# Redesigning a nanobody against a phage XkdN-like protein

The target is a phage XkdN-like protein from Negativicutes.

Target sequence: MNLAEALLAADAGKVMKKATKDFEVKRLSGIIGEPFLLHLCQIPSRRVREIQDGAVKFDRNNKPVGADTYKLQIMLLVDGITNKDFDNREVLKHYGAGTRKDLFEKLFNAGEIADIAEQITELCGFGGEQGAAKVEEVKN

Starting nanobody, numbered sequentially rather than by an antibody scheme: QVQLVESGGGLVRTGGSLRLSCAASGSDVVLGSIKWYRQAPGLQREWIATIRASGGTDYASSVEGRFTGSRENEETVYLYLNNLEPEDTAVYYCEVRDLFRFETYWGQGTQVTVSS

Computed backbone of the complex, before any changes:
């Protein structure tokens, strides 16, 4: 069976399914007395590229010199966290946040932001358990 | 560019202990989790531990309770191998990802040999 035949036989919904996982922020779980679970989702490849491009730093000669690591991490959180709870206007008001981004910056410490961003990149890249597992469900 | 160096391997008897270290160096990168893998002769590389940027740890069931990871700083982690058995004989590698480019870096490995 060639690749075209295999793709035509496959369930498109299973082939194109986005990778997801839950991630617990244990510090916040301890504070609120119940599991603080983030629902993480693979970010579309074009959007990941846009986030990467937006995080590039340039010197005074407009030459790329690296990445704004924090900007990259926080934008991965903004797009990769899917819990609708963080769009709740009363929650935003309670924490003095104007946006989801502001809220995440207030809720999470630097280590947590780094950890969450890494989990989101695993969902977006090859080699991560979640990405490979989702592809496995497709039968050829 | 990130360079990783593992050290601390050696020959020990069954029941013995070792401390492995993984030191990362590089400019203009932010290192995420440092992960430990091992590879015995003729087998595939096996994940055994993760030391996250925050310091949190996860372990494979085959080593949980015997191996303990810790982060000394942003660049260096340790893996304490306790109650070693001959089946723990392998080359131990550390791995880190560049979160910006989704690139993965590996060290050269350090040999652990457990004699009966």
């Amino acid at each position: 069976m060639n690749l075209a035949e295999a793709l035509l036989a496959a369930d498109a919904g299973k082939v194109m399914k986005k990778a997801t996982k839950d991630f617990e922020v244990k510090r916040l779980s301890g504070i609120i007395g119940e599991p603080f679970l983030l629902h993480l989702c693979q970010i579309p490849s074009r959007r990941v590229r846009e986030i990467q491009d937006g995080a590039v730093k340039f010197d005074r000669n407009n030459k790329p010199v690296g990445a704004d690591t924090y900007k990259l991490q926080i934008m991965l959180l903004v797009d990769g966290i899917t819990n609708k709870d963080f769009d709740n206007r009363e929650v935003l008001k309670h924490y003095g946040a104007g946006t989801r981004k502001d809220l995440f910056e207030k809720l999470f410490n630097a280590g947590e932001i780094a950890d969450i961003a890494e989990q989101i990149t695993e969902l977006c890249g090859f080699g991560g358990e979640q990405g490979a597992a989702k592809v496995e469900e497709v039968k050829n | 560019q990130v360079q990783l160096v593992e050290s601390g391997g050696g020959l020990v008897r069954t029941g013995g202990s070792l401390r492995l270290s993984c030191a990362a160096s590089g400019s203009d990168v932010v290192l995420g989790s440092i992960k430990w893998y091992r590879q015995a002769p003729g087998l595939q590389r096996e994940w055994i531990a993760t030391i996250r940027a925050s310091g949190g740890t996860d372990y494979a069931s085959s080593v949980e309770g015997r191996f303990t990871g810790s982060r000394e700083n942003e660049e260096t982690v340790y893996l304490y191998l306790n109650n070693l058995e001959p089946e723990d004989t392998a080359v131990y590698y550390c791995e880190v990802r560049d979160l910006f480019r989704f690139e993965t870096y590996w060290g050269q490995g350090t040999q652990v040999t457990v004699s009966s």

All structures and binding effects described here are computed predictions, not experimental measurements.

## Contacts across the CDR loops

The first step, Asp28Leu/Arg97Ser, ranks about the same as the starting design, which remains the parent. In CDR1, Asp28 only grazes target Val65, whereas leucine rests against neighbouring Gly66 on the same strand. In CDR3, Arg97 brushes target Thr121 and Glu122, and serine is just as loosely placed near target Gly127. Neither original side chain seems to have much to lose.

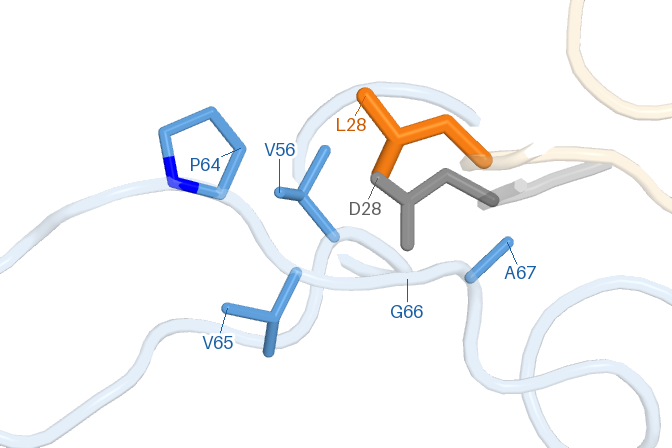
Asp28Leu beside target Val65, Gly66 and Ala67, with the old binder laid onto the new pose, the old side chain gray, the new one orange and target residues blue. In every panel, a dashed line is a polar contact in that particular model; the discussion ignores those that don't recur across predictions.

Gly32Arg/Ala53Leu/Arg97Lys is predicted to weaken binding and is dropped. In the parent, Gly32 sits at the edge of target Glu118, and Ala53 in CDR2 makes a backbone hydrogen bond to target Asp115. The variant cannot be placed reliably, so its contacts are unknown. Added bulk beside this target helix may be responsible, but the substitutions cannot be judged separately.

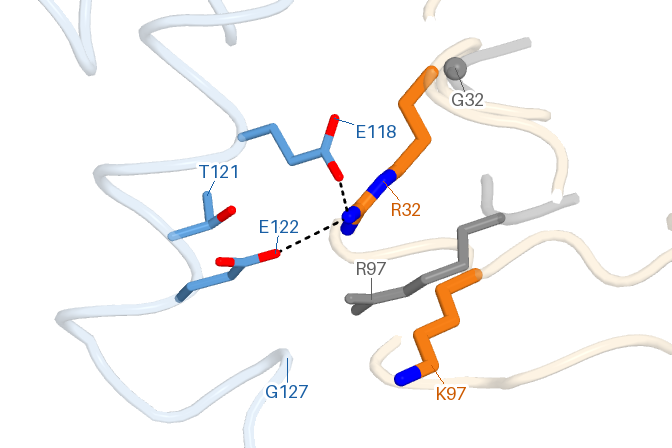
Arg97Lys and Gly32Arg with target Glu118, Thr121, Glu122 and Gly127.

Ala53Asn/Phe100Gln leaves the ranking essentially unchanged, and the parent stays. Asn53 keeps the backbone bond to target Asp115 and adds packing on Ala114. In CDR3, Phe100 lies against target Gln52, Ala67 and Leu72, with a backbone hydrogen bond to Gln52; glutamine retains only the Ala67 contact. A shift in pose may compensate, giving binder Arg97 a salt bridge to target Glu122 and bringing binder Phe102 onto target Leu72.

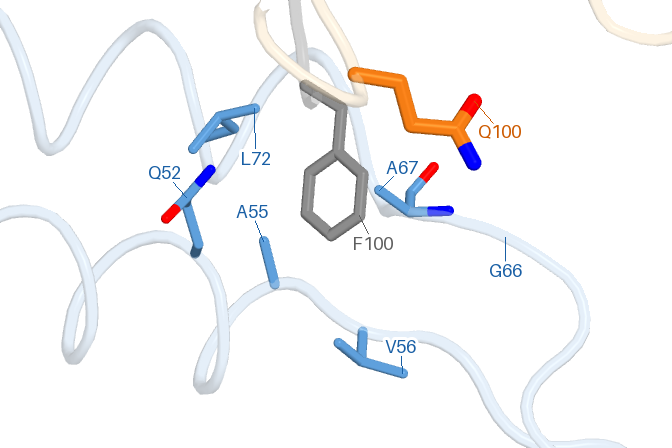
Phe100Gln among target Gln52, Val56, Ala67 and Leu72.

Gly32Ile/Arg52Ser is predicted to be harmless, but brings no gain and is not kept. Ile32 finds no lasting partner, while Ser52 replaces the arginine's packing on target Asp115 with a hydrogen bond. The binder moves, and its Arg97 gains a salt bridge to target Glu122. Against that, Val30 leaves target Thr69, and target Glu118 loses both the binder's Ser33 backbone bond and its Leu99 packing.

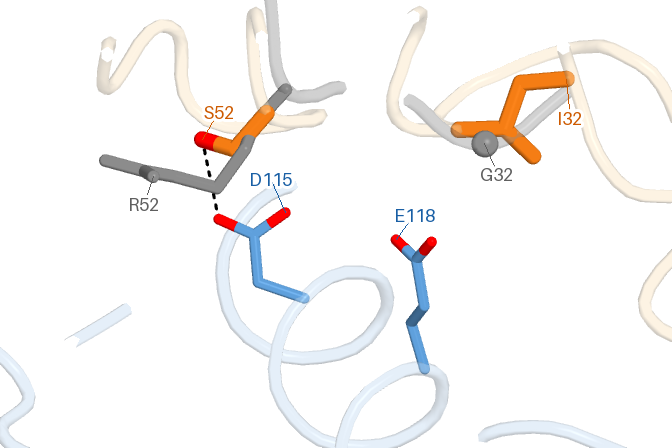
Arg52Ser and Gly32Ile beside target Asp115 and Glu118.

With Arg97Lys/Phe102Tyr, the design ranks level with the parent, which is retained. Lys97 hydrogen-bonds to the backbone of target Gly127. Tyr102 keeps the phenylalanine's contacts with target Val48 and Thr121 and extends to Gln52 and Phe126, while a shifted pose brings binder Leu99 against target Thr121. The contacts do not explain why these additions bring no benefit.

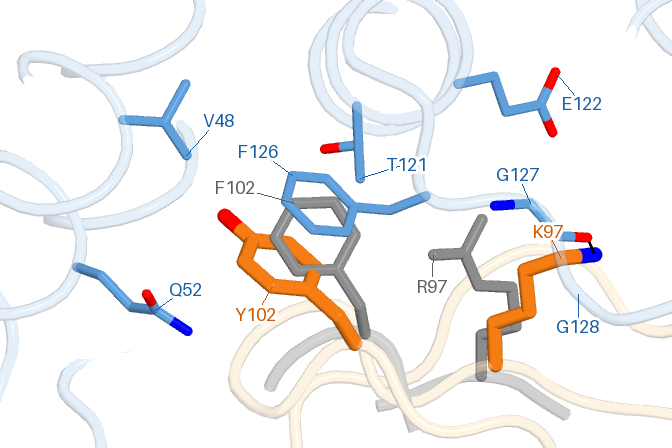
Phe102Tyr and Arg97Lys with target Val48, Gln52, Thr121, Phe126 and Gly127.

## The serines on the acidic helix and the CDR3 aromatics

Ser33Arg/Arg52Ser/Ser54Lys ranks worse and is discarded. In the parent, Ser33 hydrogen-bonds to target Glu118 through both backbone and side chain, and Ser54 does the same with target Asp115 while touching Gly111. Positive charges might seem natural partners for this acidic helix, yet no dependable pose emerges. Long side chains probably cannot reproduce the close approach that the serines allow.

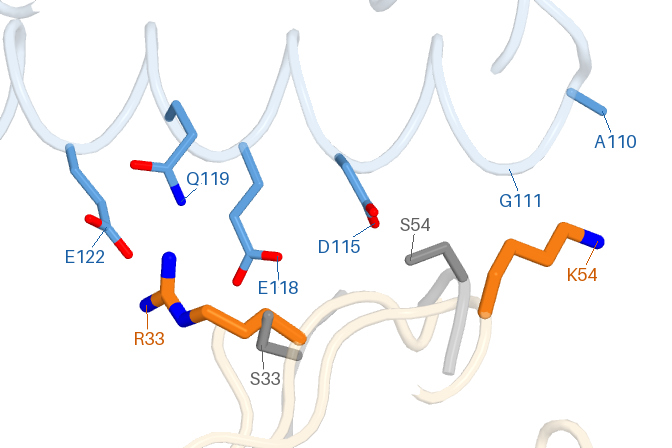
Ser54Lys and Ser33Arg, with the variant laid onto the parent's pose, near target Gly111, Asp115, Glu118 and Glu122.

The next step, Ser33Tyr/Phe100Val, is predicted to be harmful and is also set aside. It puts a large ring where a small hydroxyl meets target Glu118, and shortens the side chain that spans target Gln52, Ala67 and Leu72. Either could matter, and the modelled complex is too uncertain to distinguish them.

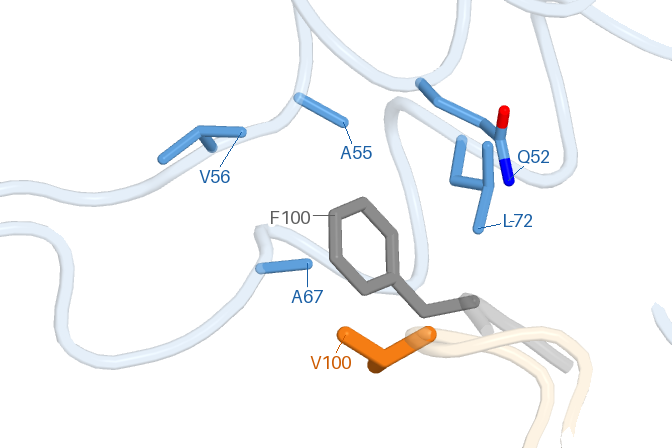
Phe100Val with target Gln52, Val56, Ala67 and Leu72.

Ser33Leu alone is predicted to weaken binding, so serine stays. Again the binder has no well-defined placement, but here a single substitution is responsible. Leucine is larger and has no hydroxyl to offer target Glu118. Together with the arginine and tyrosine variants, this suggests that position 33 needs a small hydrogen-bonding side chain.

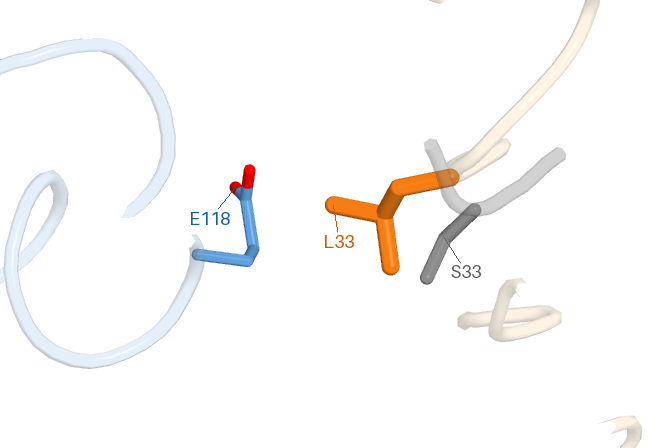
Ser33Leu beside target Glu118.

Ser54Arg/Phe100Pro/Phe102Leu ranks worse than the parent and is not carried forward. Arginine removes the hydroxyl that bonds to target Asp115, proline constrains the backbone that meets target Gln52, and leucine replaces the ring on target Val48 and Thr121. All are plausible costs, but there is no trustworthy pose in which to examine them.

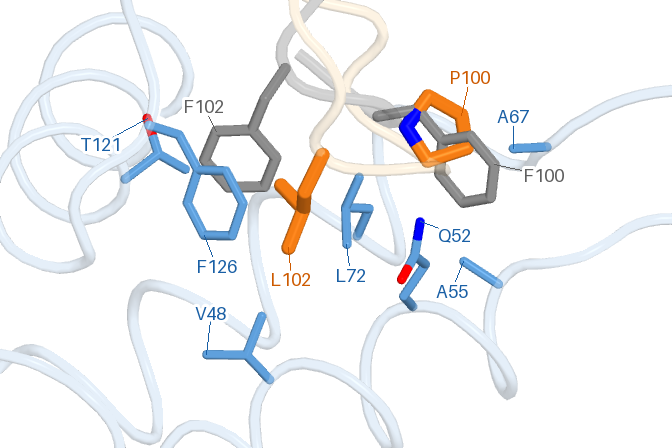
Phe100Pro and Phe102Leu with target Val48, Gln52, Ala67, Leu72 and Thr121.

## The target strand and the helix around Thr121

Asp28Ile/Phe102Met is predicted to strengthen binding and becomes the parent. Where aspartate hardly reaches the target strand, Ile28 packs against its Gly66 and Ala67. The flexible Met102 keeps target Val48 and Thr121 and also reaches Cys124. As the pose adjusts, binder Ala53 trades its backbone bond to target Asp115 for packing on Ala114. Better nonpolar fit is a reasonable inference, though neither substitution can take the credit alone.

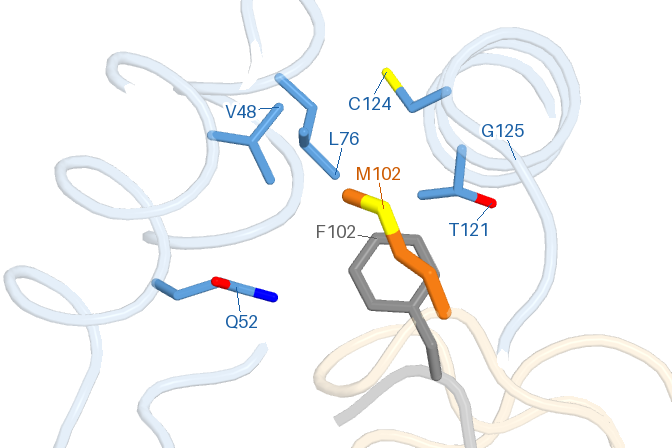
Phe102Met among target Val48, Leu76, Thr121 and Cys124.

On this new parent, Arg97Tyr ranks better and is kept. By now Arg97 lies against target Glu118, Glu122 and Phe126 and forms a salt bridge with Glu122. Tyrosine gives up that bridge, packs against target Glu118, Phe126 and Gly127, and hydrogen-bonds to Thr121. The pose shifts too, bringing binder Leu99 onto target Leu72. A rigid ring with a polar tip seems to suit this site better than a flexible charged chain.

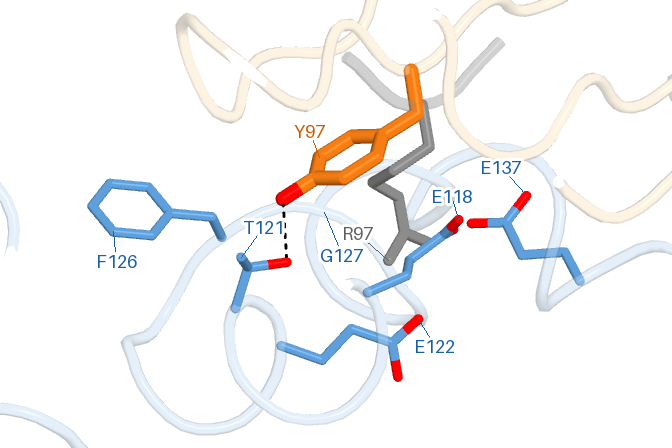
Arg97Tyr with target Glu118, Thr121, Glu122, Phe126 and Gly127.

## The contacts at target Asp115 and Gln52

Arg52Gln/Phe100Leu/Thr104Ser ranks far worse, leaving the parent in place. Arg52 packs against target Asp115 and forms a salt bridge with it, whereas glutamine scarcely reaches it. Leu100 keeps the backbone bond to target Gln52 and the contacts with Ala67 and Leu72, but loses the ring's packing on Gln52 and Val56. Binder position 104 stays peripheral in the shifted pose.

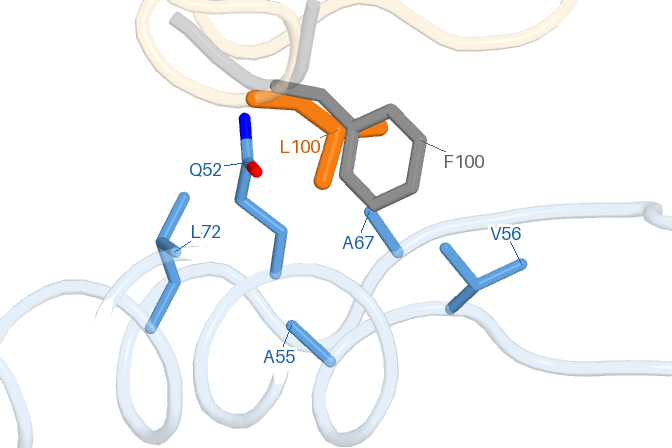
Phe100Leu among target Gln52, Val56, Ala67 and Leu72.

By itself, Arg52Gln is predicted to be harmful and is not adopted. The same hold on target Asp115 disappears. Since serine, which hydrogen-bonds to that aspartate, was tolerated in an earlier pair, keeping some contact may matter more than keeping the charge. The penalty is smaller than in the previous step, which suggests an additional cost there, most plausibly from Phe100Leu.

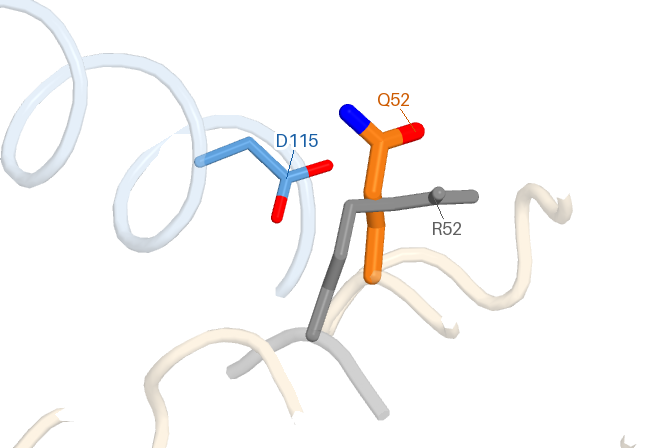
Arg52Gln beside target Asp115.

## CDR3 between the helices, and the neighbouring CDR1

Leu99Gln/Phe100Tyr/Arg101Leu is predicted to be helpful, and all three substitutions pass into the parent. Leu99 offers only packing, against target Leu72, Glu118 and Thr121. Glutamine stays against Glu118 and hydrogen-bonds to it, to target Gln73 and to the backbone of target Ala114, linking the helices. Tyr100 preserves the phenylalanine's contacts apart from target Ala67, and position 101 only skims target Gln52 either way. Binder Ala53 also regains its backbone bond to target Asp115. The polar network is an attractive explanation, but this step does not isolate it.

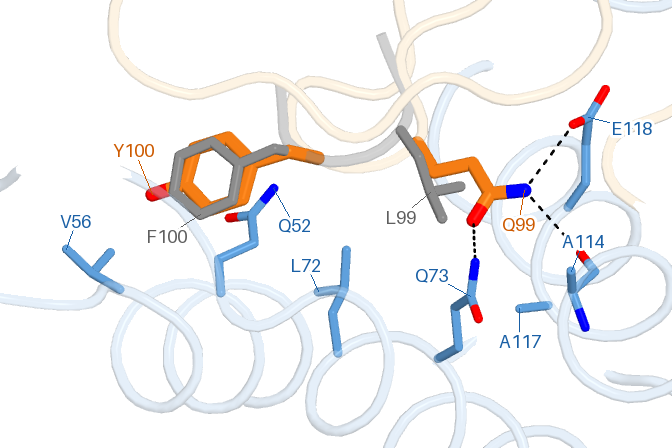
Leu99Gln and Phe100Tyr with target Gln52, Val56, Leu72, Gln73, Ala114 and Glu118.

The reversion Tyr97Arg ranks worse, so tyrosine remains. Arginine also packs against target Glu118 and Thr121 and hydrogen-bonds to the latter, even adding a bond to its backbone and a contact with Glu122. Elsewhere, binder Ile28 loses target Val56, while the gains include a salt bridge from binder Arg52 to target Asp115. These contacts do not readily explain the result, but the preference for tyrosine now holds in both directions.

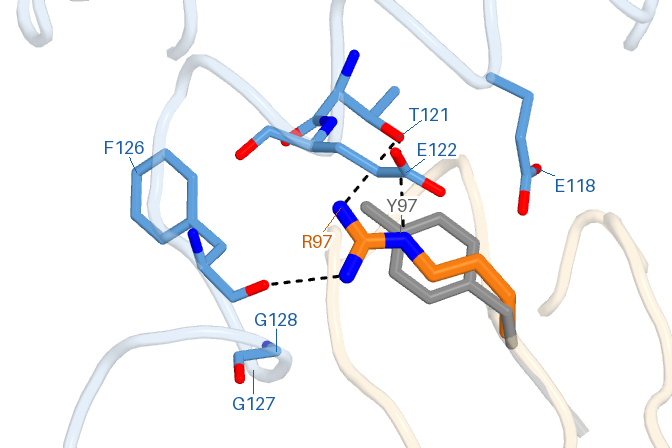
Tyr97Arg with target Glu118, Thr121, Glu122 and Phe126.

For Gln99Ile the prediction is weaker binding, and the parent keeps glutamine. Isoleucine still rests on target Glu118 but cannot make the amide's hydrogen bonds to Gln73, Glu118 and Ala114. Binder Ala53 loses its backbone bond to target Asp115 as well. This single substitution supports the idea that the site rewards polar bonding over packing alone.

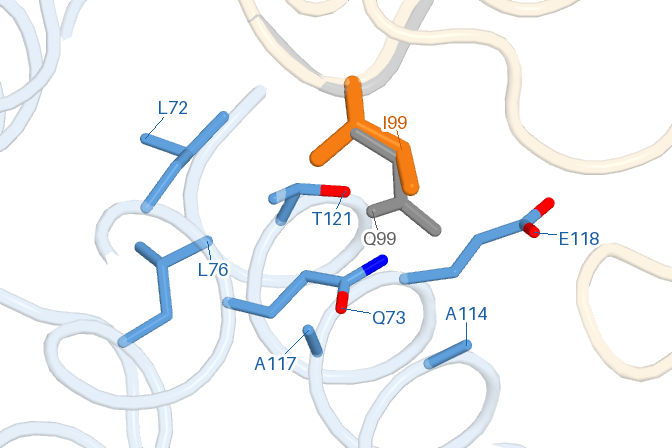
Gln99Ile among target Leu72, Gln73, Ala114, Glu118 and Thr121.

Val30Asn/Thr104Val is predicted to weaken binding greatly and is rejected. Val30 sits against target Thr69 and Leu72, and asparagine exchanges that packing for a hydrogen bond to Thr69. Binder position 104 goes from grazing target Lys134 to resting on Gly127. The pose moves, and despite new packing by binder Arg52 and Tyr100, Ile28 leaves target Val56 and Gly66, and Ala53 leaves target Ala114. Disruption of the nonpolar CDR1 patch is a likely cause, although Thr104Val may contribute.

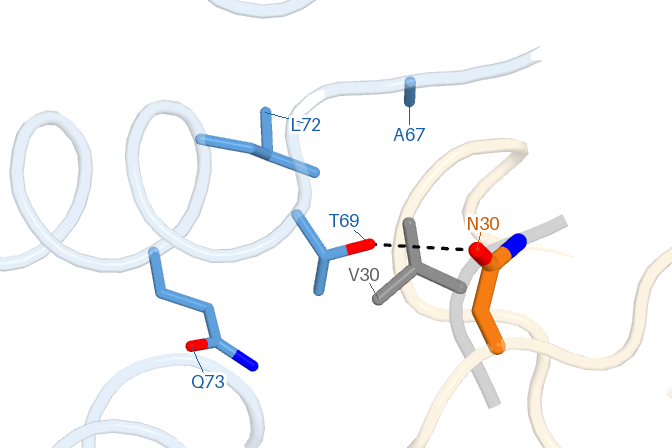
Val30Asn beside target Ala67, Thr69, Leu72 and Gln73.

## The whole interface

The best design carries Asp28Ile/Arg97Tyr/Leu99Gln/Phe100Tyr/Arg101Leu/Phe102Met. It ranks far better than the start, and its interface is predicted with confidence.

Final sequence: QVQLVESGGGLVRTGGSLRLSCAASGSIVVLGSIKWYRQAPGLQREWIATIRASGGTDYASSVEGRFTGSRENEETVYLYLNNLEPEDTAVYYCEVYDQYLMETYWGQGTQVTVSS

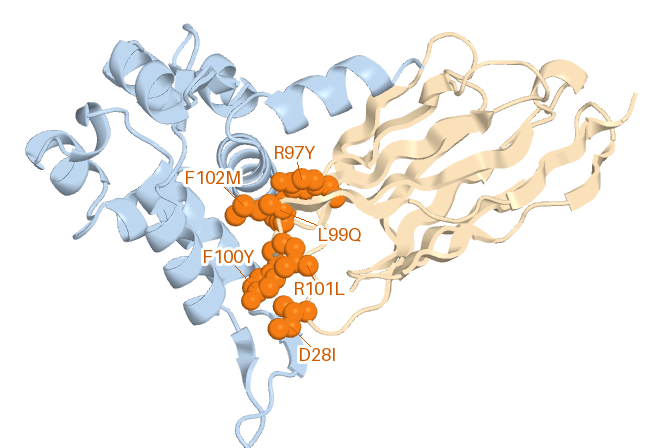
The final complex, with the target pale blue, the binder pale orange and the side chains that differ from the start as orange spheres.

Along the target's acidic helix, the predictions favor close hydrogen bonding by small residues: binder Ser33 against target Glu118, and binder Ala53 and Ser54 against target Asp115. Nearby, they prefer arginine to glutamine at binder position 52, although it is not a steady contact in the final complex. In CDR3, they favor tyrosine over arginine at 97, against target Thr121, and a glutamine at 99 that connects target Gln73 to Ala114 and Glu118.

Around these polar contacts, the favored design uses mostly nonpolar packing. Its Ile28 lies on the target strand, Val30 on target Thr69 and Leu72, an aromatic ring at 100 on target Gln52, Val56 and Leu72, and Met102 on target Val48 and Thr121. Framework Trp47 also meets target Val138.

The predictions argue most directly against bulk at binder position 33 and against losing the amide at 99. With less certainty, because the substitutions came in groups, they also discourage long basic residues at 54, a polar residue at 30 and aliphatic replacements for the ring at 100.